The starting design was a 115-residue nanobody modeled against a bacterial DUF503 domain-containing protein. Its CDR2 lay along an acidic helix of the target, while CDR1 and CDR3 reached a nearby strand. The structures were computed rather than measured, so every effect on binding is a prediction.

Target sequence: MLVGVLQLDLNIYQVASLKGKRAVVRKILGRLRNRFPVSAAEVGLYDSWQRAALGFSVVAVERGQIEALFEKIEAEIEGSGLADLGERRAEILSF

Starting nanobody: EVQLVESGGGLVQTGDSLRLSCAASGSTSSIYAMAWFRQAPGKQRELVARVSDKGIINYADFAKVRFTISRDTAKQTVYLQMSSLRPEDTAVYYCAVNTNRGRYWGQGTQVTVSS

Here is the predicted structure of the unmutated complex.
């Protein structure tokens, strides 16, 4: 059994307040949860108006399934027009 | 740090094709994806196409039929083949790469499509 963990920093477009940033983050997370079989949450940079850190986890049997899923998540965020991707950390753990 | 150099832009007519290229240099070993974005005047920058180091490709809806992204991993170069160009494709086209330490952008290359 493999567990995939991904953390992505985002640069959020066109927000003028912390409340506005949180609304954009909620929209992004909602879309990702609806489209992909992942656990997803905001995990850092809570006080930044322009940045957020998102965390993701998934269980799978093949490394390639996890890698493809994470790349699709990244592409979905980039295609949304709501945020740029920043720093990325990913691990695939054998369990 | 990664430096990106785009080339291949220019003035063309409706129906023409162009091939954009973008070469990455510097600390390129952590690049996990390369992409093309575009920005028309007064509009927000938008994804055109993205290719991962594993070969997964994503296109924006407007690009799916007319544009093809490819990469040469040995040269750390990404290409965008644009066909059947239309005036609405007029924009500055930006190369971008994703690395574990963040996103890097090129300076952009102008594509202008006249009717």
């Amino acid at each position: 059994m493999l567990v995939g963990v991904l953390q992505l920093d985002l640069n959020i477009y066109q927000v003028a307040s912390l409340k506005g940033k949180r609304a954009v983050v909620r929209k992004i997370l909602g879309r990702l949860r609806n489209r992909f079989p992942v656990s997803a949450a905001e995990v850092g940079l809570y006080d930044s108006w322009q940045r957020a850190a998102l965390g993701f986890s998934v269980v799978a049997v093949e490394r390639g399934q996890i890698e493809a899923l994470f790349e699709k998540i990244e592409a979905e965020i980039e295609g949304s027009g709501l945020a740029d991707l920043g720093e990325r950390r990913a691990e695939i753990l054998s369990f | 740090e990664v430096q990106l150099v785009e080339s291949g832009g220019g003035l063309v007519q409706t129906g023409d094709s162009l091939r954009l290229s973008c070469a990455a240099s510097g600390s390129t070993s952590s690049i996990y994806a390369m992409a093309w974005f575009r920005q028309a005047p007064g509009k927000q920058r938008e994804l055109v196409a993205r290719v991962s180091d594993k070969g997964i490709i994503n296109y924006a809806d407007f690009a799916k039929v007319r544009f093809t992204i490819s990469r040469d991993t040995a040269k750390q170069t990404v290409y965008l083949q644009m066909s059947s160009l239309r005036p609405e494709d007029t924009a500055v086209y930006y190369c971008a790469v994703n690395t574990n330490r963040g996103r890097y952008w090129g300076q952009g290359t102008q594509v202008t499509v006249s009717s």

Residues are numbered sequentially along each chain, not by an antibody scheme. Mutations always refer to the nanobody, which served as the first working design.

## Variant 1: N100R

Asn100 in CDR3 made a backbone-to-backbone hydrogen bond with target Arg88. N100R left the predicted interaction essentially unchanged and was not adopted. Arginine kept the bond, which involved neither side chain.

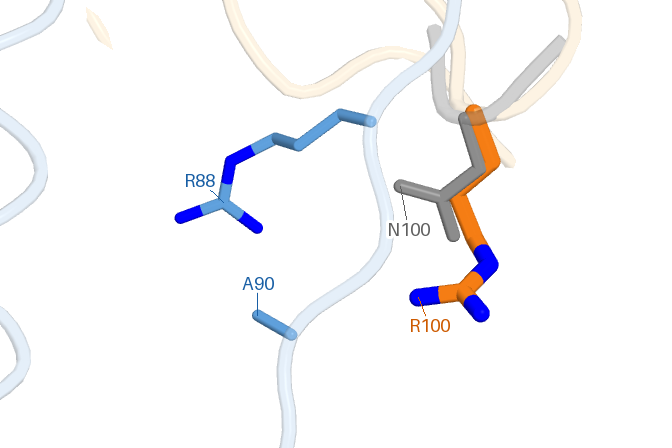
N100R near target Arg88 and Ala90, with the old side chain gray, the new one orange and target residues blue. These views use one predicted model apiece and draw its polar contacts as dashes; the text counts only contacts that most of the models share.

## Variant 2: Y32L, N98K, G102T

Tyr32 in CDR1 packed against target Arg88. In CDR3, Asn98 grazed target Glu78 and Leu85, and Gly102 grazed Gly86 and Glu87. Predicted engagement fell below that of the working design. No reliable pose emerged, and the loss could not be assigned to one mutation.

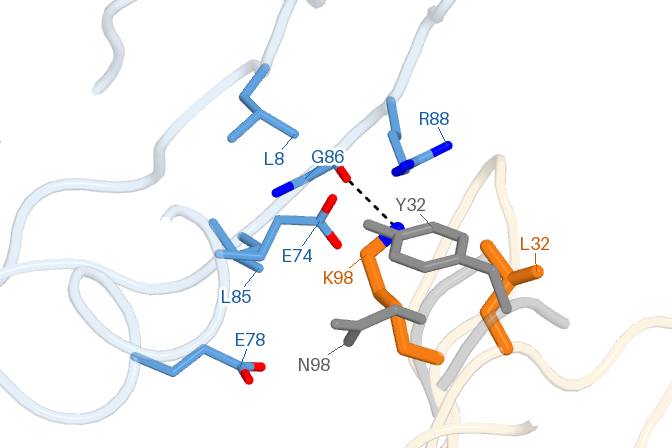
N98K and Y32L near target Glu78, Leu85 and Arg88.

## Variant 3: Y32Q

Glutamine alone replaced Tyr32, the ring resting on target Arg88. This greatly impaired modeled binding and left the pose uncertain. An aromatic face can stack against arginine, and a flexible amide was probably a poor substitute.

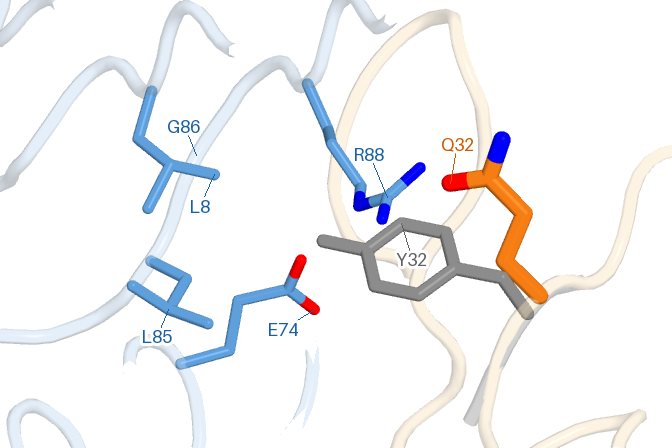
Y32Q near target Glu74, Gly86 and Arg88.

## Variant 4: R50L, T99I, R103K

Arg50 in CDR2 formed salt bridges with target Glu74 and Glu78, hydrogen-bonded to the Glu71 backbone and packed on Ala75. In CDR3, Thr99 brushed target Gly86 and Arg88, while Arg103 paired with Glu78 and Asp84. Predicted affinity came out far behind, with no dependable pose. Removing Arg50's charge beside the acidic helix was a plausible cause, though it was not isolated.

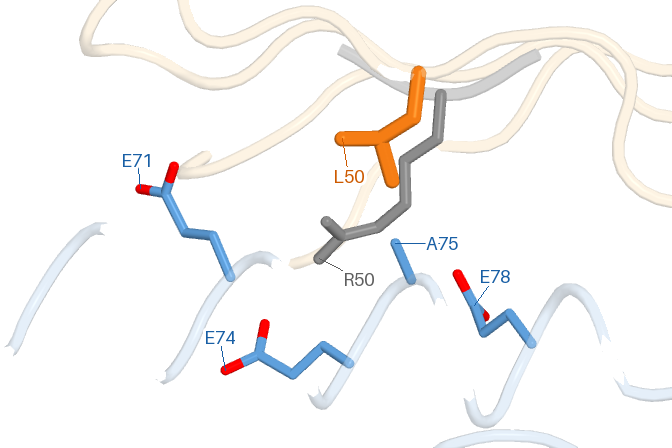
R50L near target Glu71, Glu74, Ala75 and Glu78.

## Variant 5: Y32S

Serine took the place of Tyr32, which lay against target Arg88. The predicted interaction weakened, and the model could not place the nanobody with confidence. A hydroxyl without the ring's reach and surface was apparently insufficient.

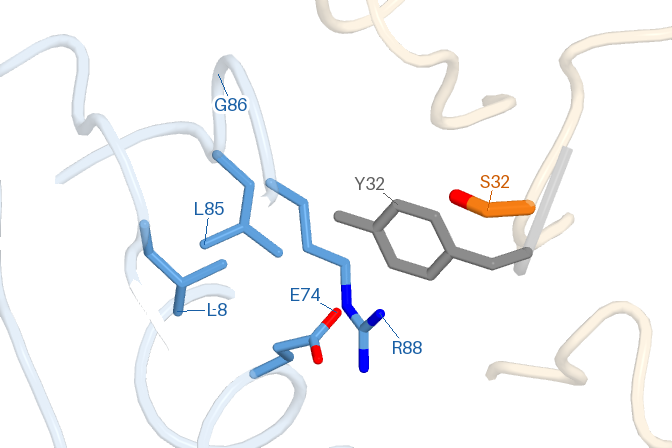
Y32S near target Glu74, Gly86 and Arg88.

## Variant 6: R50F, K54M, R103L

Three positive residues became hydrophobic: Arg50, paired with target Glu74 and Glu78; Lys54 in CDR2, packed on Glu67 and Glu71; and Arg103, paired with Glu78 and Asp84. Computed engagement was sharply reduced, and no convincing pose remained. Together, the mutations probably stripped away too much of the charge complementing this acidic surface.

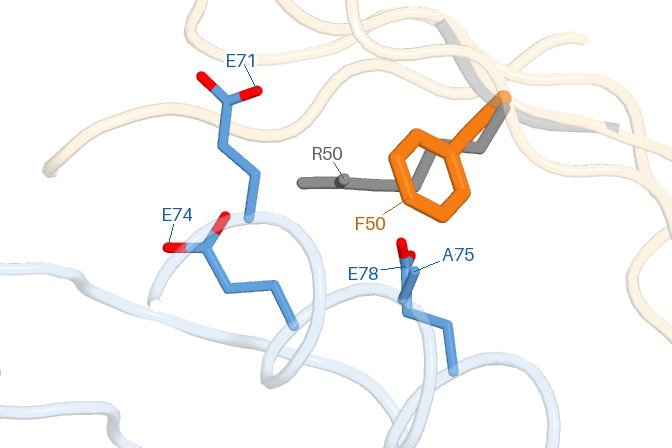
R50F near target Glu71, Glu74, Ala75 and Glu78.

## Variant 7: R101P

Arg101 in CDR3 made only glancing contact with target Glu87. R101P greatly improved predicted binding and gave the new working design.

Proline itself made no steady contact, but other residues shifted. Tyr32 gained a hydrogen bond to the target's Gly86 backbone, Asn98 gained one to Glu78, and Asn100 packed on Glu87, although Arg50 lost its salt bridge with Glu78. Proline restricts the backbone and may have held CDR3 in a shape suited to the strand.

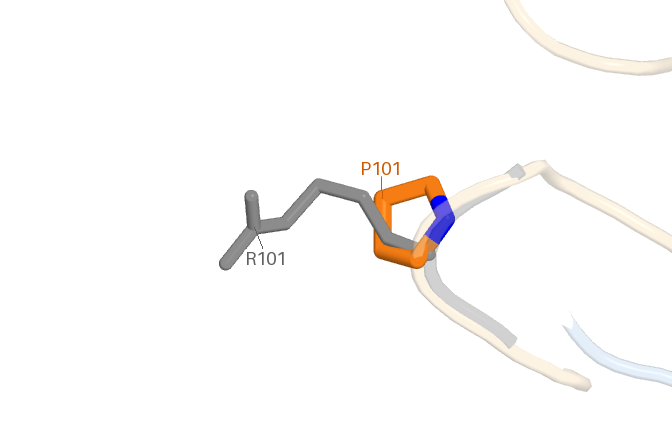
R101P, with no target residue close enough to be drawn.

## Variant 8: K54Y

Lys54 now packed on target Glu67 and lay near the like charge of Arg88. With K54Y, predicted affinity came out far behind the working design, and the pose was unresolved. The larger ring may have fitted poorly in this version of the loop, but the contacts did not establish why.

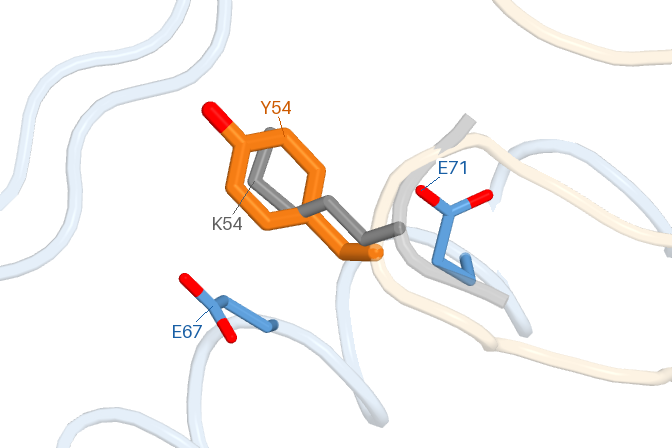
K54Y near target Glu67 and Glu71.

## Variant 9: I56M, N100H, R103S

Ile56 in CDR2 packed on target Glu67, Ala68 and Glu71. Asn100 hydrogen-bonded to the backbone of target Glu87 and Arg88, and Arg103 bridged Glu78 and Asp84. The modeled interaction became much weaker, without a trustworthy pose. Serine could not supply Arg103's salt bridges, though either other mutation might also have contributed.

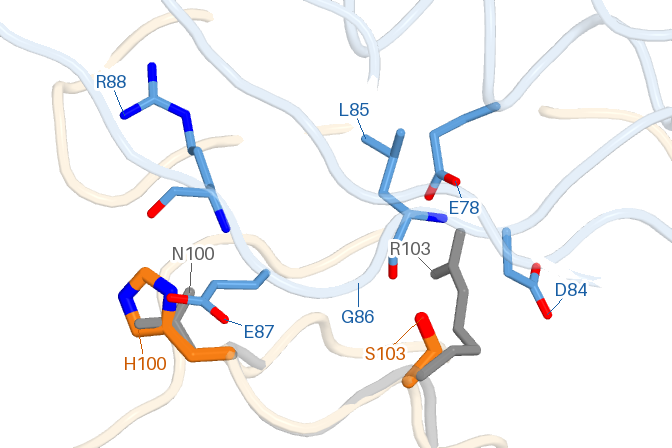
R103S and N100H near target Glu78, Asp84, Glu87 and Arg88.

## Variant 10: N100L

Leucine replaced Asn100, which packed on target Glu87 and bonded to the strand's backbone. Predicted engagement dropped steeply, leaving no reliable pose. Since arginine had been tolerated earlier, the likely problem was a branched, nonpolar side chain in a polar site.

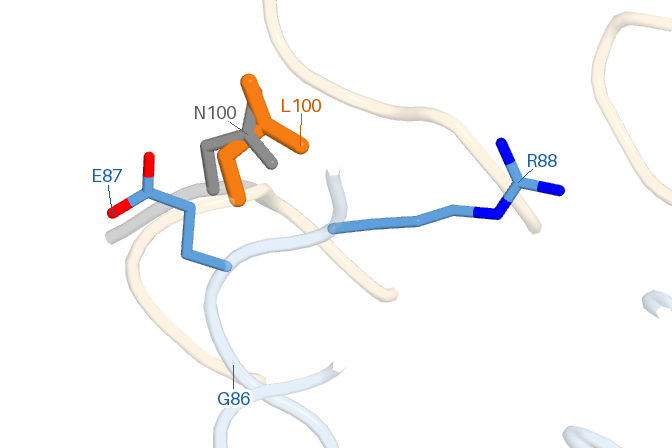
N100L near target Gly86, Glu87 and Arg88.

## Variant 11: R103K

Arg103 formed salt bridges with target Glu78 and Asp84 and packed on the latter. R103K on its own improved predicted binding and was carried forward. Lysine kept the same contacts, so these did not explain the gain, though its compact charged tip may have fitted better. The result also suggested that R103K had not driven the loss in variant 4.

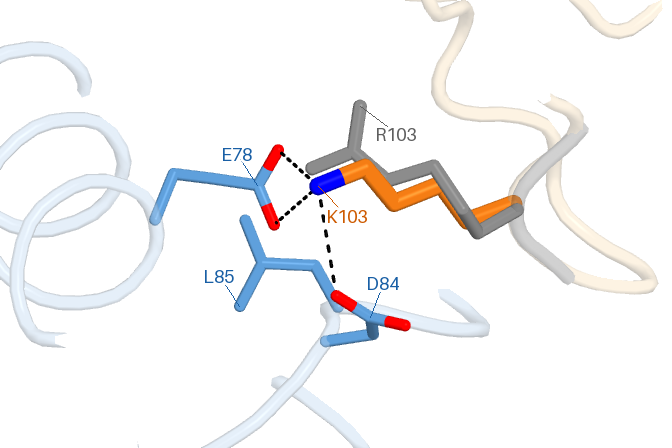
R103K near target Glu78, Asp84 and Leu85.

## Variant 12: S52G

Ser52 in CDR2 hydrogen-bonded to target Glu71. The predicted affinity of the S52G variant came out about even, and the working design kept serine. Glycine only skimmed Glu71, suggesting that the bond was dispensable.

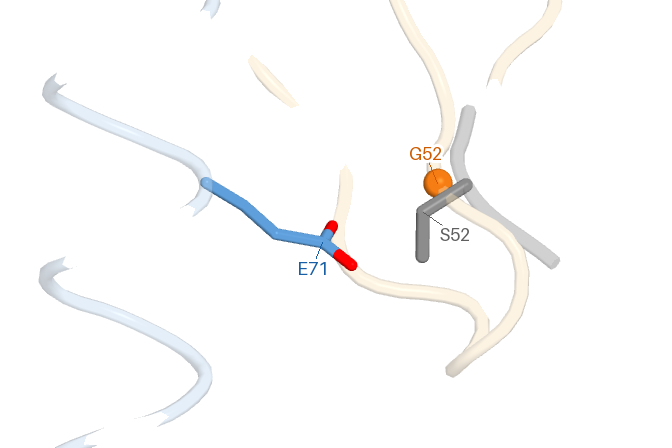
S52G near target Glu71.

## Variant 13: N100Q

Glutamine lengthened Asn100, which lay along the backbone of target Glu87 and Arg88. The predicted interaction scarcely changed, and the mutation was not retained. Gln100 preserved the hydrogen bonds and added packing on Arg88, consistent with a site that accepted polar side chains of different lengths.

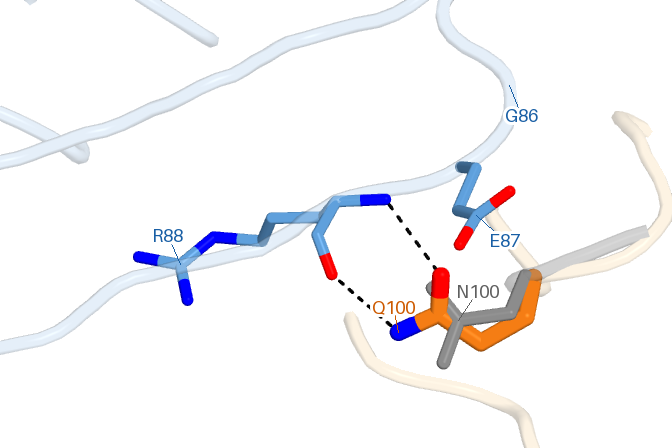
N100Q near target Gly86, Glu87 and Arg88.

## Variant 14: Y32F, R50W, G102N

Tyr32 bonded to the target's Gly86 backbone and packed on Arg88. Arg50 paired with target Glu74 and touched Ala75, while Gly102 brushed Leu85 and Gly86. Computed engagement fell far below the working design, with no settled pose. The missing hydroxyl, the exchange of charge for bulk, or a less flexible CDR3 could each have been responsible.

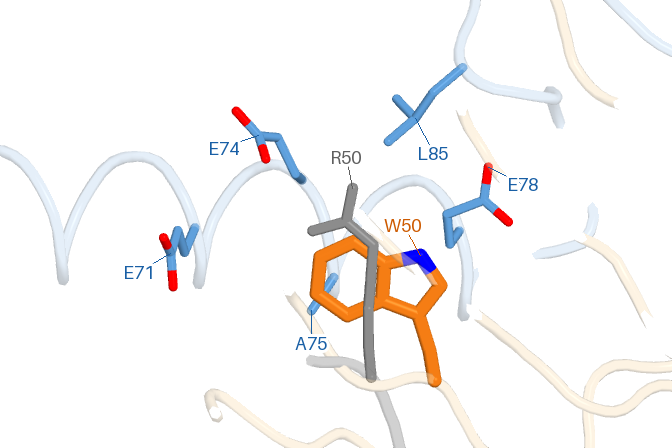
R50W near target Glu71, Glu74, Ala75 and Glu78.

## Variant 15: S52G, K54Y, P101W

Ser52 bonded to target Glu71, Lys54 packed on Glu67, and Pro101 had no steady target contact. The combination improved predicted binding and became the working design.

Tyr54 packed on target Glu67 and Glu71 and bonded to Glu71 through its backbone. Gly52 and Trp101 only grazed Glu71 and Glu87, respectively. Tyr32 and Arg50 gained packing on Glu74 but lost their hydrogen bond to Gly86 and salt bridge with Glu74, respectively. Framework Gln44 bonded to the target's Gly81 backbone, and the nanobody's Asp53 no longer clashed in charge with Glu71.

Tested singly, S52G had been neutral and K54Y strongly unfavorable. Glycine may have let CDR2 accommodate the ring, but Trp101 and the inherited Lys103 also differed from variant 8, so no mutation could take the credit.

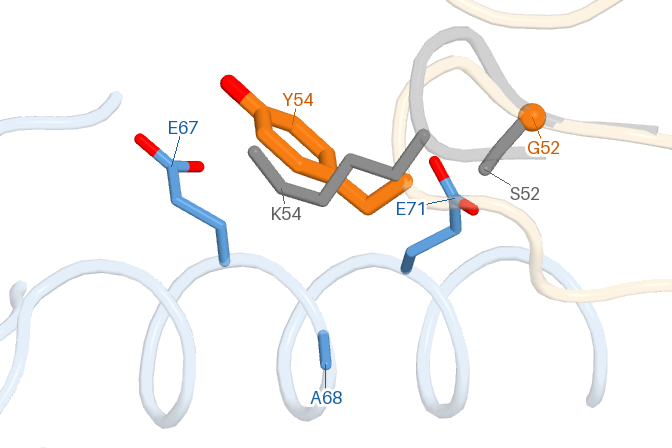
K54Y and S52G near target Glu67, Ala68 and Glu71.

## Variant 16: G52R, Y54E, T99A

Gly52 lay lightly against target Glu71, Tyr54 packed on Glu67 and Glu71, and Thr99 grazed Gly86. Predicted affinity came out far behind, and the pose was uncertain. Glu54 probably faced repulsion from the target's glutamates, and Arg52 may have crowded the loop, but neither was tested alone.

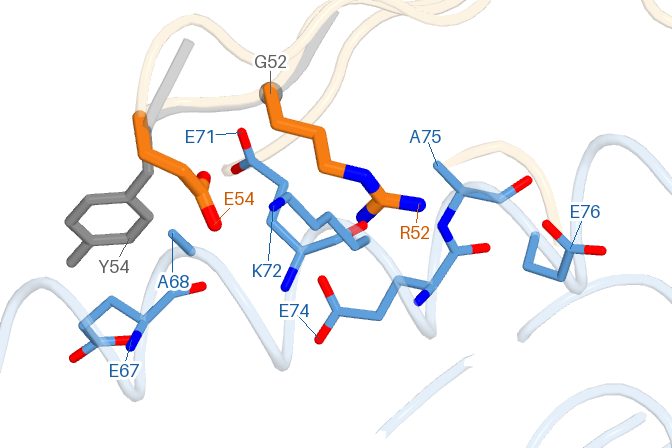
Y54E and G52R near target Glu67, Glu71 and Lys72.

## What the target favored

The best design was variant 15, which carried S52G, K54Y, R101W and R103K relative to the start. It had a confidently modeled interface and far better predicted binding than the starting nanobody.

Final sequence: EVQLVESGGGLVQTGDSLRLSCAASGSTSSIYAMAWFRQAPGKQRELVARVGDYGIINYADFAKVRFTISRDTAKQTVYLQMSSLRPEDTAVYYCAVNTNWGKYWGQGTQVTVSS

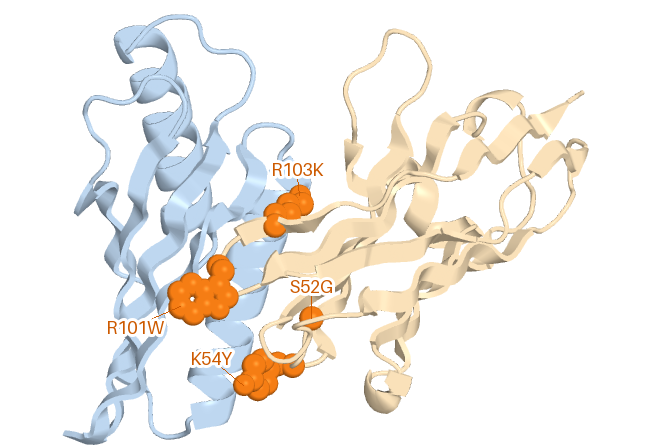
The final complex, with the target pale blue, the nanobody pale orange and side chains differing from the start as orange spheres.

Along the target helix, the predictions favored a CDR2 whose backbone, from Asp53 to Ile56, hydrogen-bonded to Glu71. Tyr54 and Ile56 supplied packing, with tyrosine at 54 favored only in the combination that included Gly52. Arg50 lay across target Glu74, Ala75 and Glu78, while Asn58 and framework Leu47 and Gln44 continued the interface toward Gly81.

At the strand, the predictions favored tyrosine at 32 against target Arg88, a polar residue at 100 with its backbone bonded to the strand, and a positive charge at 103, preferably lysine, between Glu78 and Asp84. Position 101 mattered despite little direct contact, and both proline and tryptophan appeared there in improved designs.

The predictions argued against nonaromatic replacements for Tyr32 and against leucine at 100. Hydrophobic residues at 50, an uncharged residue at 103, and arginine at 52 with glutamate at 54 also fared poorly, although that evidence came only from combined mutations.